# An antibody Fv against ribosomal protein bS6

Target, small ribosomal subunit protein bS6 of Leptospira interrogans serogroup Icterohaemorrhagiae serovar Lai: MRNYELTTITRVSSREVAKSEIQETLKKHSVSVTAEEDWGQRKLWHPIKHEEQGIFHHYKCSADPNAIEKVEKEFLINQNILRSMVVRLHG

Starting Fv: VH: QVQLVQSGAEVKKPGASVKVSCKASGYTFTDYFMHWVRQAPGQGLEWMGRINVKSGFTKYAPRLQDRVTMTRDTSTSTVYMELSSLRSEDTAVYYCASQKDPYFYWGQGTTVTVSS VL: DVVMTQSPLSLPVTLGQPASISCKSSQSSPESELGMPLNWFQQRPGQSPRRLIYQVDDRAPGVPDRFSGSGSGTDFTLKISRVEAEDVGVYYCLQQPISYSLFGQGTRLEIK

The predicted pose of the binder on its target:
Amino acid sequence: MRNYELTTITRVSSREVAKSEIQETLKKHSVSVTAEEDWGQRKLWHPIKHEEQGIFHHYKCSADPNAIEKVEKEFLINQNILRSMVVRLHG
Amino acid sequence: QVQLVQSGAEVKKPGASVKVSCKASGYTFTDYFMHWVRQAPGQGLEWMGRINVKSGFTKYAPRLQDRVTMTRDTSTSTVYMELSSLRSEDTAVYYCASQKDPYFYWGQGTTVTVSS
Amino acid sequence: DVVMTQSPLSLPVTLGQPASISCKSSQSSPESELGMPLNWFQQRPGQSPRRLIYQVDDRAPGVPDRFSGSGSGTDFTLKISRVEAEDVGVYYCLQQPISYSLFGQGTRLEIK
């Protein structure tokens, strides 16, 4: 079990569906979320999947490294998720 | 009407700690982040950190993280900032600031003076 | 460490003339490459700061339209189309990436 910070950027138009899908994927792979922050709608420097804005959401979580890899793969193919980014925490 | 009311001025000796309070009113307290920002005499603004009022999670500026602690009490709509091991360089006006875009509100500031 | 550098540090301006303040980030972080909420604040003498611009170019509530923001990547600009006497003060940029926030060192605007 390791500690991670996960940031997701989701489509504005499907933010509630995307949030639900993220939470389901995290639960499916036994990722324990210890904090969640809604960072709101932000402008993107470059369009991602034709979107110029996205909803930024931040998670503090703990999981097995293999679970994080599976989560990242599922997020990559999700049309409602523009981008995800995982940072492993030490300490 | 939104207000952030901070505790009064403090005079401290080097090595002591100070705890500044910031009481919020006029908005949904748990919907906002609370930042702390300080300004030494004649100097610019320095971001110290912020607390997610809902969850209690914090992020601190790296150069202060060993000395700063931020907490909140949702029952009194109050955020606290404590700075330990005070030095003369910590003499400043300390501001709380509440953020939920497009809104950003500031407290009146609290002067903390550290002198030997 | 990432640094926010403002220029100029002192900006004397004639009333009614435009003013322009630059804020540059020393380096993009991975988080900031996707989006960076860049804010501008004004601090009038003896007052708490107030936010003028958020999200690079959105005016905060109640801010006159003579204030505008622009920029992308690491380079950002605050413009005042016609400086008024009440605009005297110090202006700060603030970036808010995922990790932590950083102010620029400030630009003092004065009327010549």

The target site runs from an acidic strand (Glu36, Glu37, Asp38) past Trp39 to basic Arg42 and Lys43 and a loop bearing Trp45. The heavy chain faces the acidic end and the light chain the basic end. Numbering is sequential along each chain. All structures and binding effects are computed, not measured. Each variant is built on and compared with the incumbent, the best design so far.

## The light-chain loops

The first variant combines light-chain L34I, Q55W, D57Q and Q96D. Leu34 contacts target Ile9, Arg83 and Trp45, Gln55 hydrogen-bonds to the Gln41 and Lys43 backbone, Asp57 pairs with Lys43, and Gln96 grazes Arg42. The variant is expected to be a much weaker binder and has no reliable pose. Removing polar partners of Lys43 may contribute.

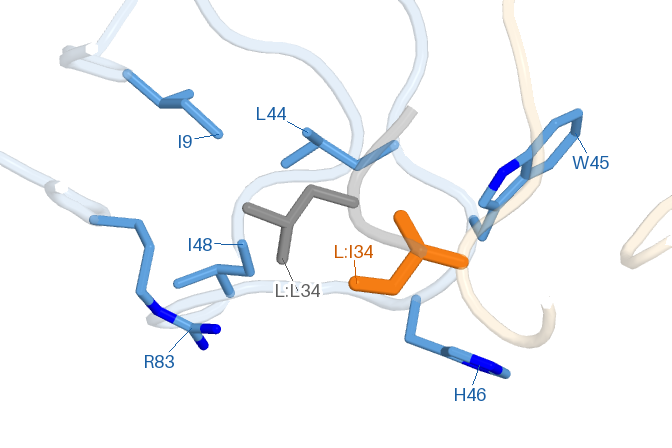
Light-chain L34I near target Ile9, Trp45 and Arg83, overlaid on the earlier pose, with the old side chain gray, the new one orange and target residues blue. Here and below, any dashes link polar atoms that lie close in one sampled model; only those that persist from model to model count as bonds in the text.

Heavy-chain N52R comes with light-chain P30N, L34Y and D58E. Asn52 hydrogen-bonds to target Glu37, Pro30 grazes Met85, Leu34 lies against Ile9, and Asp58 pairs with Lys43. A weaker binder is expected. The pose is uncertain, and no one replacement can be blamed.

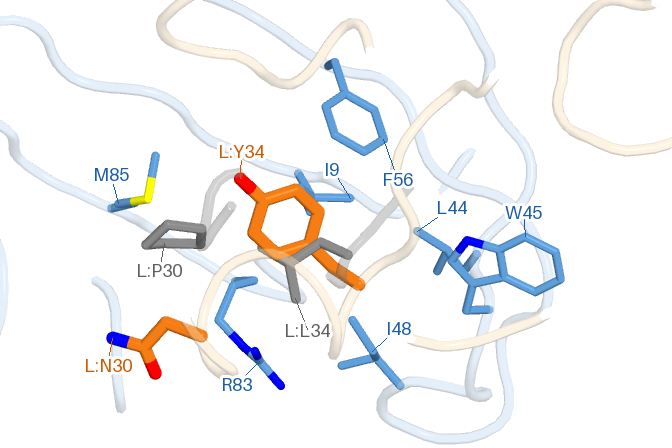
Light-chain L34Y and P30N near target Ile9, Trp45, Arg83 and Met85.

Light-chain E33L replaces a glutamate that only brushes target Trp45. This variant is also expected to be a weaker binder. It cannot be placed confidently, and so faint a contact does not explain the loss.

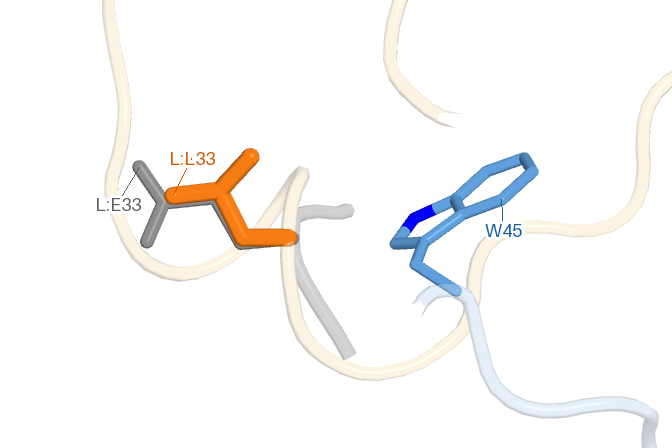
Light-chain E33L beside target Trp45.

Light-chain E31I, P37Y, Q55D and D58W alter residues touching, respectively, target Met85, Arg42, the Gln41–Lys43 stretch and the Lys43 charge. The result is expected to be a far weaker binder, with no dependable pose. A lost salt bridge and added bulk are possible causes.

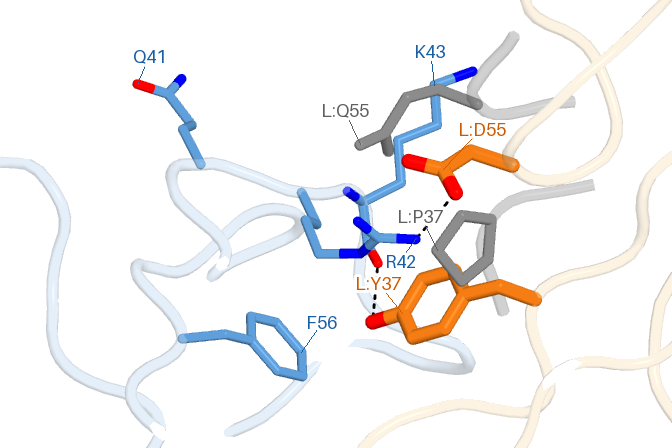
Light-chain Q55D and P37Y near target Gln41, Arg42 and Lys43.

## The basic stretch and the acidic strand

Heavy-chain P102E accompanies light-chain S29N, M36K and Q96E. Pro102 and Ser29 lack steady contacts, Met36 rests on target Trp45, and Gln96 grazes Arg42. This variant is expected to be a stronger binder and becomes the incumbent.

Glu96 forms a salt bridge with Arg42. Lys36 packs against Lys43 and Trp45 and makes a backbone-to-backbone hydrogen bond with Lys43, despite their like charges. Glu102 and Asn29 have no steady partners. Heavy-chain Asp101 gains a salt bridge to target Arg15, while heavy-chain Lys59 loses its own to Glu5. The new bonds plausibly help, although the credit cannot be divided.

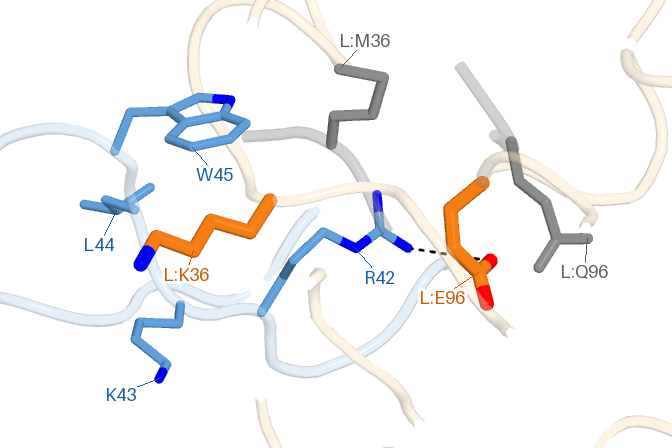
Light-chain M36K and Q96E near target Arg42, Lys43 and Trp45.

Heavy-chain N52F is combined with light-chain P30V and P37N. In the incumbent, Asn52 only skims target Glu36, while Pro30 contacts Met85 and Pro37 contacts Trp45. A stronger binder is expected, and all three replacements are carried forward.

The pose shifts. Phe52 lies against Glu37 and Asp38, heavy-chain Ser55 hydrogen-bonds to the Glu36 backbone, and heavy-chain Phe33 gains Trp39. Val30 and Asn37 touch little, and Asp101 releases Arg15. Fuller coverage of the strand may explain the gain, since rings can pack against the carbon portions of acidic residues.

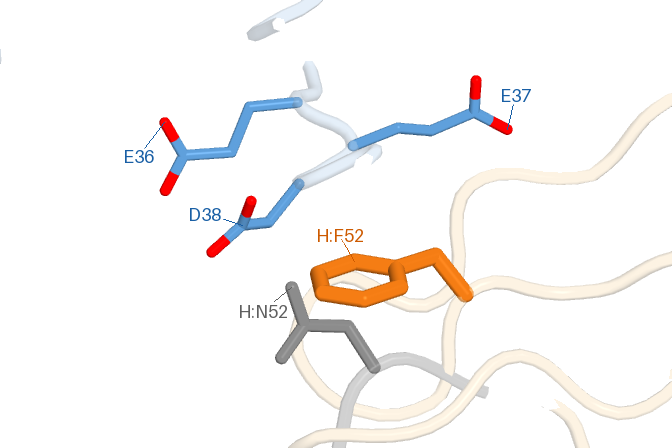
Heavy-chain N52F beside target Glu36, Glu37 and Asp38.

Heavy-chain R50M replaces the arginine that forms a salt bridge with target Glu37. The variant is expected to be a much weaker binder, and no trustworthy pose emerges. Methionine offers length without charge, so this single replacement suggests that the ion pair anchors the heavy chain.

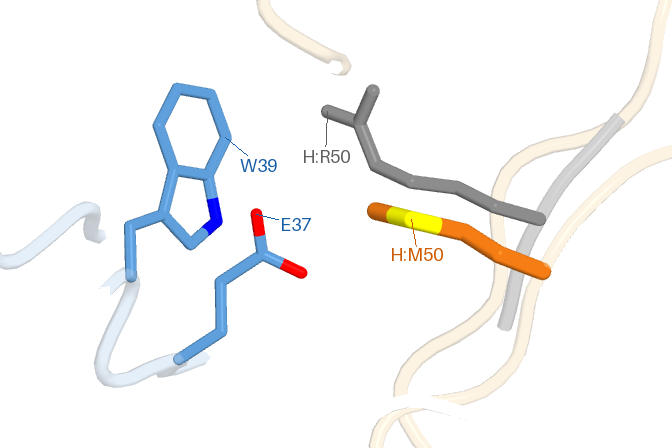
Heavy-chain R50M near target Glu37 and Trp39.

Heavy-chain E102P restores the original proline where glutamate has no steady contact. The reversion is expected to be a weaker binder. Pro102 has no partner either, although CDR-L1 gains contacts with target Trp39, Trp45 and Met85. These do not explain the loss; glutamate may act through loop shape or overall charge.

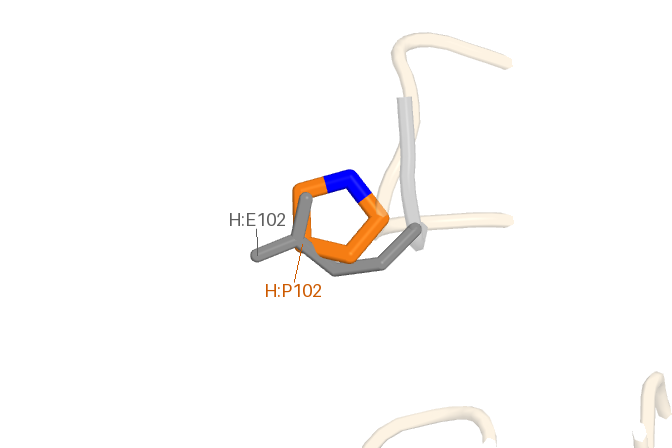
Heavy-chain E102P, with no target residue close enough to be drawn.

## The heavy-chain aromatics and CDR-L1

Heavy-chain F33M and F52N join light-chain E31Y and K36Y. Both phenylalanines cover target Glu37 and Asp38, Phe33 also reaches Trp39, Glu31 has no steady partner, and Lys36 follows Lys43 to Trp45. A far weaker binder is expected. The pose is unresolved, perhaps because both ends of the interface are disturbed together.

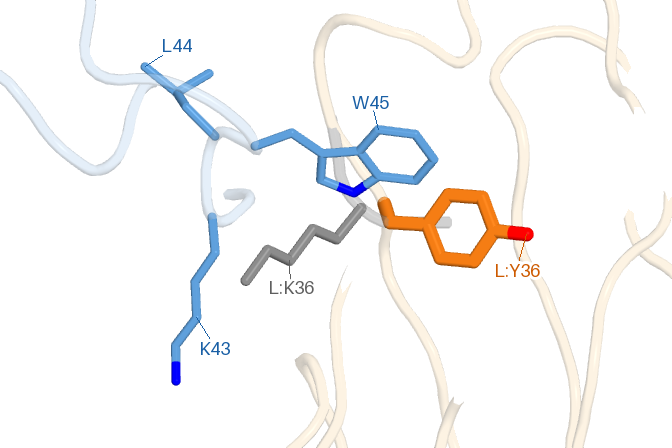
Light-chain K36Y near target Lys43, Leu44 and Trp45.

Heavy-chain S55R and F57Y come with light-chain Q55L. Ser55 bonds to the target's Glu36 backbone, Phe57 covers Ala35 to Glu37 plus His58 and Lys60, and Gln55 bonds to the Lys43 backbone. This combination is expected to be a much weaker binder and lacks a reliable pose. Leucine cannot make glutamine's side-chain hydrogen bond, and arginine may be too large for the serine's place.

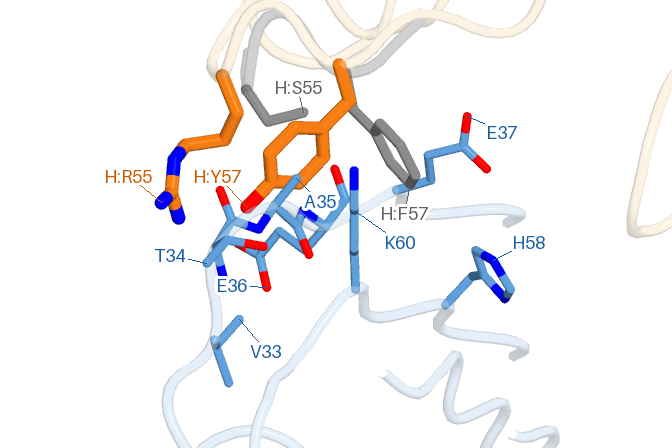
Heavy-chain F57Y and S55R near target Ala35, Glu36, Glu37, His58 and Lys60, overlaid on the earlier pose.

Light-chain L34R replaces a leucine packed against target Ile9. The variant is expected to be a comparable binder, so Leu34 stays. Arg34 hydrogen-bonds to Arg42 through its own backbone, which may offset the lost packing.

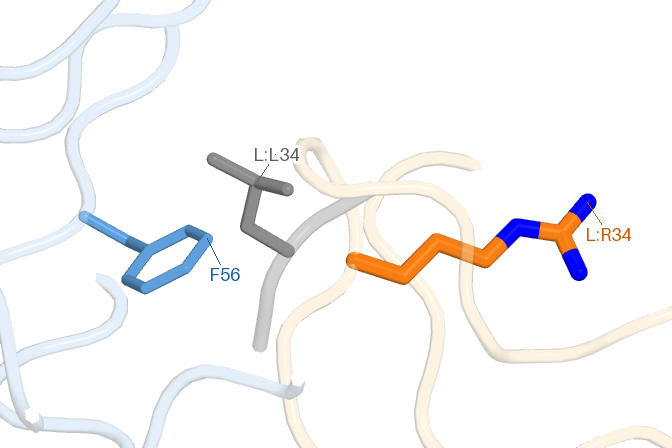
Light-chain L34R near target Phe56, with the earlier binder overlaid on the new pose.

Heavy-chain R50T is tested with light-chain N29S, L34G and G35T. Arg50 pairs with target Glu37, Asn29 brushes Trp45, Leu34 contacts Ile9, and the Gly35 backbone bonds to Trp45. The expectation is a far weaker binder, with no credible pose. As with R50M, losing the Glu37 salt bridge could suffice.

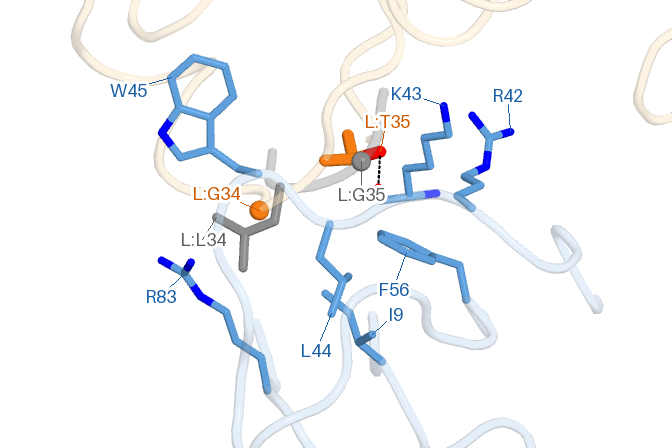
Light-chain L34G and G35T near target Ile9, Arg42, Trp45 and Phe56.

Heavy-chain F33N accompanies light-chain E33D, K36P and I98Y. Phe33 spans target Glu37 to Trp39, Glu33 has no steady contact, Lys36 bonds to the Lys43 backbone, and Ile98 rests on His58. This too is expected to be a much weaker binder, and its placement is uncertain. Proline has no backbone NH and asparagine no ring, either of which could matter.

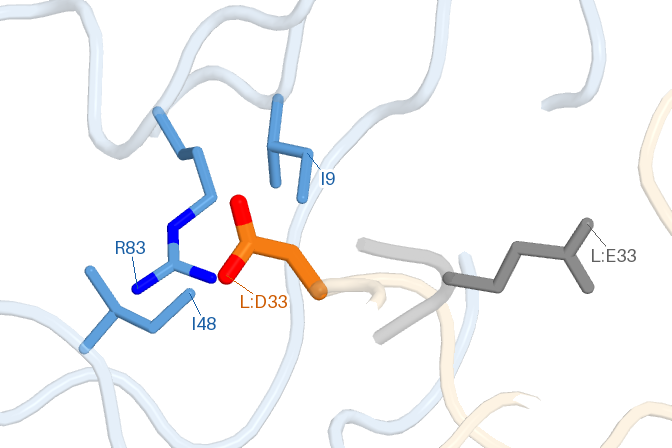
Light-chain E33D near target Ile9, Ile48 and Arg83, overlaid on the earlier pose.

## CDR-L3 and the Arg42–Trp45 segment

Light-chain L34M, V56I, D58N and I98V are conservative replacements of residues contacting target Ile9, Trp45, Lys43 and His58, respectively. Together they are expected to give a far weaker binder. The Met34 backbone bonds to Arg42 and Ile56 retains Trp45. However, Asn58 reduces a salt bridge to a hydrogen bond, and Val98 only grazes His58 and Trp39. These small losses may add up.

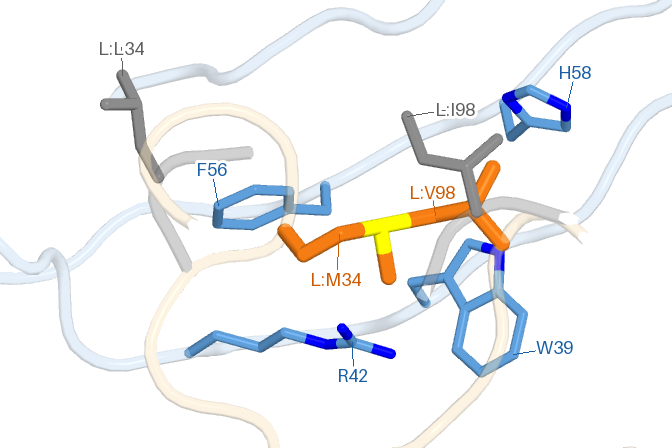
Light-chain L34M and I98V near target Trp39, Arg42, Phe56 and His58, with the earlier binder overlaid on the new pose.

Heavy-chain F33K joins light-chain N29I and G35Y. Phe33 covers target Glu37 to Trp39, Asn29 brushes Trp45, and Gly35 hydrogen-bonds to it. A weaker binder is expected. Tyr35 keeps that backbone bond and adds packing on Arg42 and Phe56, while Ile29 has no steady contact. Lys33 sits near the like-charged Arg42, and heavy-chain Arg50 loses Glu37, which probably outweighs the added packing.

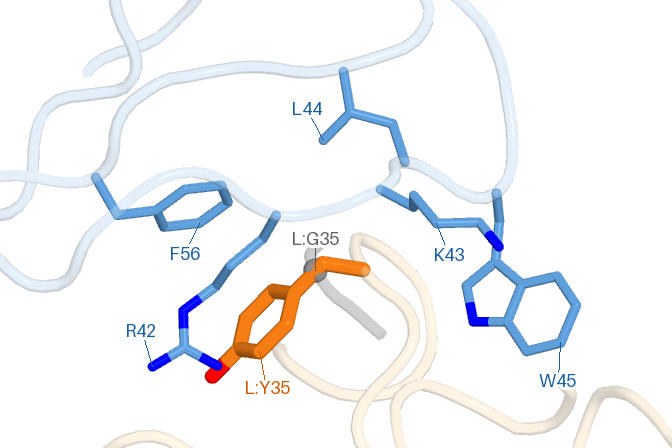
Light-chain G35Y near target Arg42, Trp45 and Phe56.

Light-chain P97G replaces a CDR-L3 proline with no steady target contact. The variant is expected to be a much stronger binder and becomes the incumbent. Gly97 has no steady contact either, but other light-chain residues gain: Leu34 packs on target Trp39, the Lys36 backbone bonds to Arg42, and Gln55 bonds to the Gln41 backbone. Freeing the backbone beside Glu96 may let the neighboring loops seat more closely.

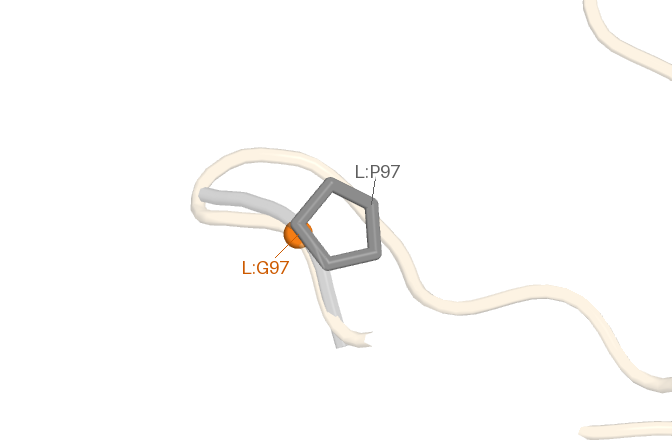
Light-chain P97G, with no target residue close enough to be drawn.

Light-chain S32I, K36M and D58W follow. Ser32 grazes target Arg83 and Met85, Lys36 makes backbone bonds to Arg42 and Lys43, and Asp58 pairs with Lys43. This variant is expected to be a much weaker binder. Ile32 only brushes Arg83, Met36 retains just Trp45, and Trp58 packs on Lys43 and Gln53 without a salt bridge. Light-chain Leu34 and Gly35 also lose backbone bonds. Nonpolar packing appears to be a poor substitute for this polar network.

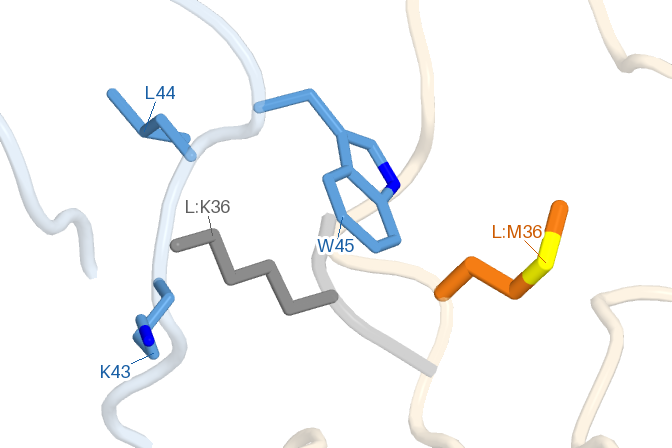
Light-chain K36M near target Lys43, Leu44 and Trp45.

## The complete interface

The best design carries heavy-chain N52F and P102E and light-chain S29N, P30V, M36K, P37N, Q96E and P97G. It is expected to be a much stronger binder than the starting Fv, and its interface is modelled with confidence.

Final Fv: VH: QVQLVQSGAEVKKPGASVKVSCKASGYTFTDYFMHWVRQAPGQGLEWMGRIFVKSGFTKYAPRLQDRVTMTRDTSTSTVYMELSSLRSEDTAVYYCASQKDEYFYWGQGTTVTVSS VL: DVVMTQSPLSLPVTLGQPASISCKSSQSNVESELGKNLNWFQQRPGQSPRRLIYQVDDRAPGVPDRFSGSGSGTDFTLKISRVEAEDVGVYYCLQEGISYSLFGQGTRLEIK

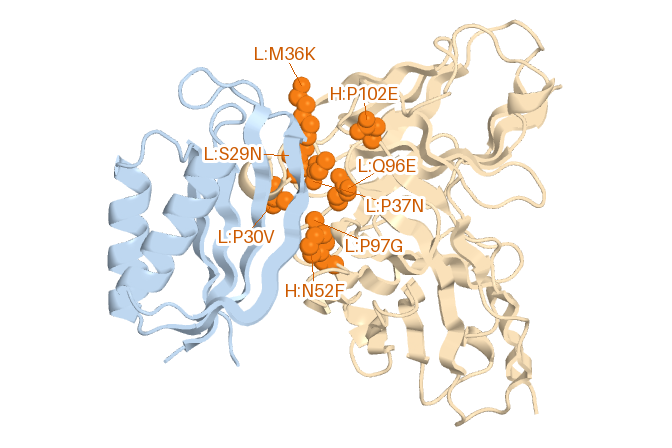
The final complex, with the target pale blue, the binder pale orange and side chains that differ from the start as orange spheres.

At the target's acidic strand, the predictions favor a positive heavy-chain Arg50 opposite Glu37, aromatic rings at 33, 52 and 57, and a small hydrogen-bonding residue at 55. Heavy-chain Lys59 adds a salt bridge to Glu5.

At the basic end, they favor light-chain carboxylates, with Glu96 for target Arg42 and Asp57 and Asp58 for Lys43. Gln55 and the backbone of light-chain residues 34 to 36 supply hydrogen bonds, with lysine at 36. Val56 and framework Phe76 offer nonpolar surface to target Trp45, and Ile98 does so for His58. Much of this evidence comes from combined replacements.

Single replacements show that the predictions prefer light-chain Gly97 and heavy-chain Glu102 to proline, although neither steadily touches the target. They disfavor removing the charge of heavy-chain Arg50 and placing leucine at light-chain 33. Less certainly, they argue against lysine at heavy-chain 33 and against trading the polar partners of target Lys43 for hydrophobic bulk.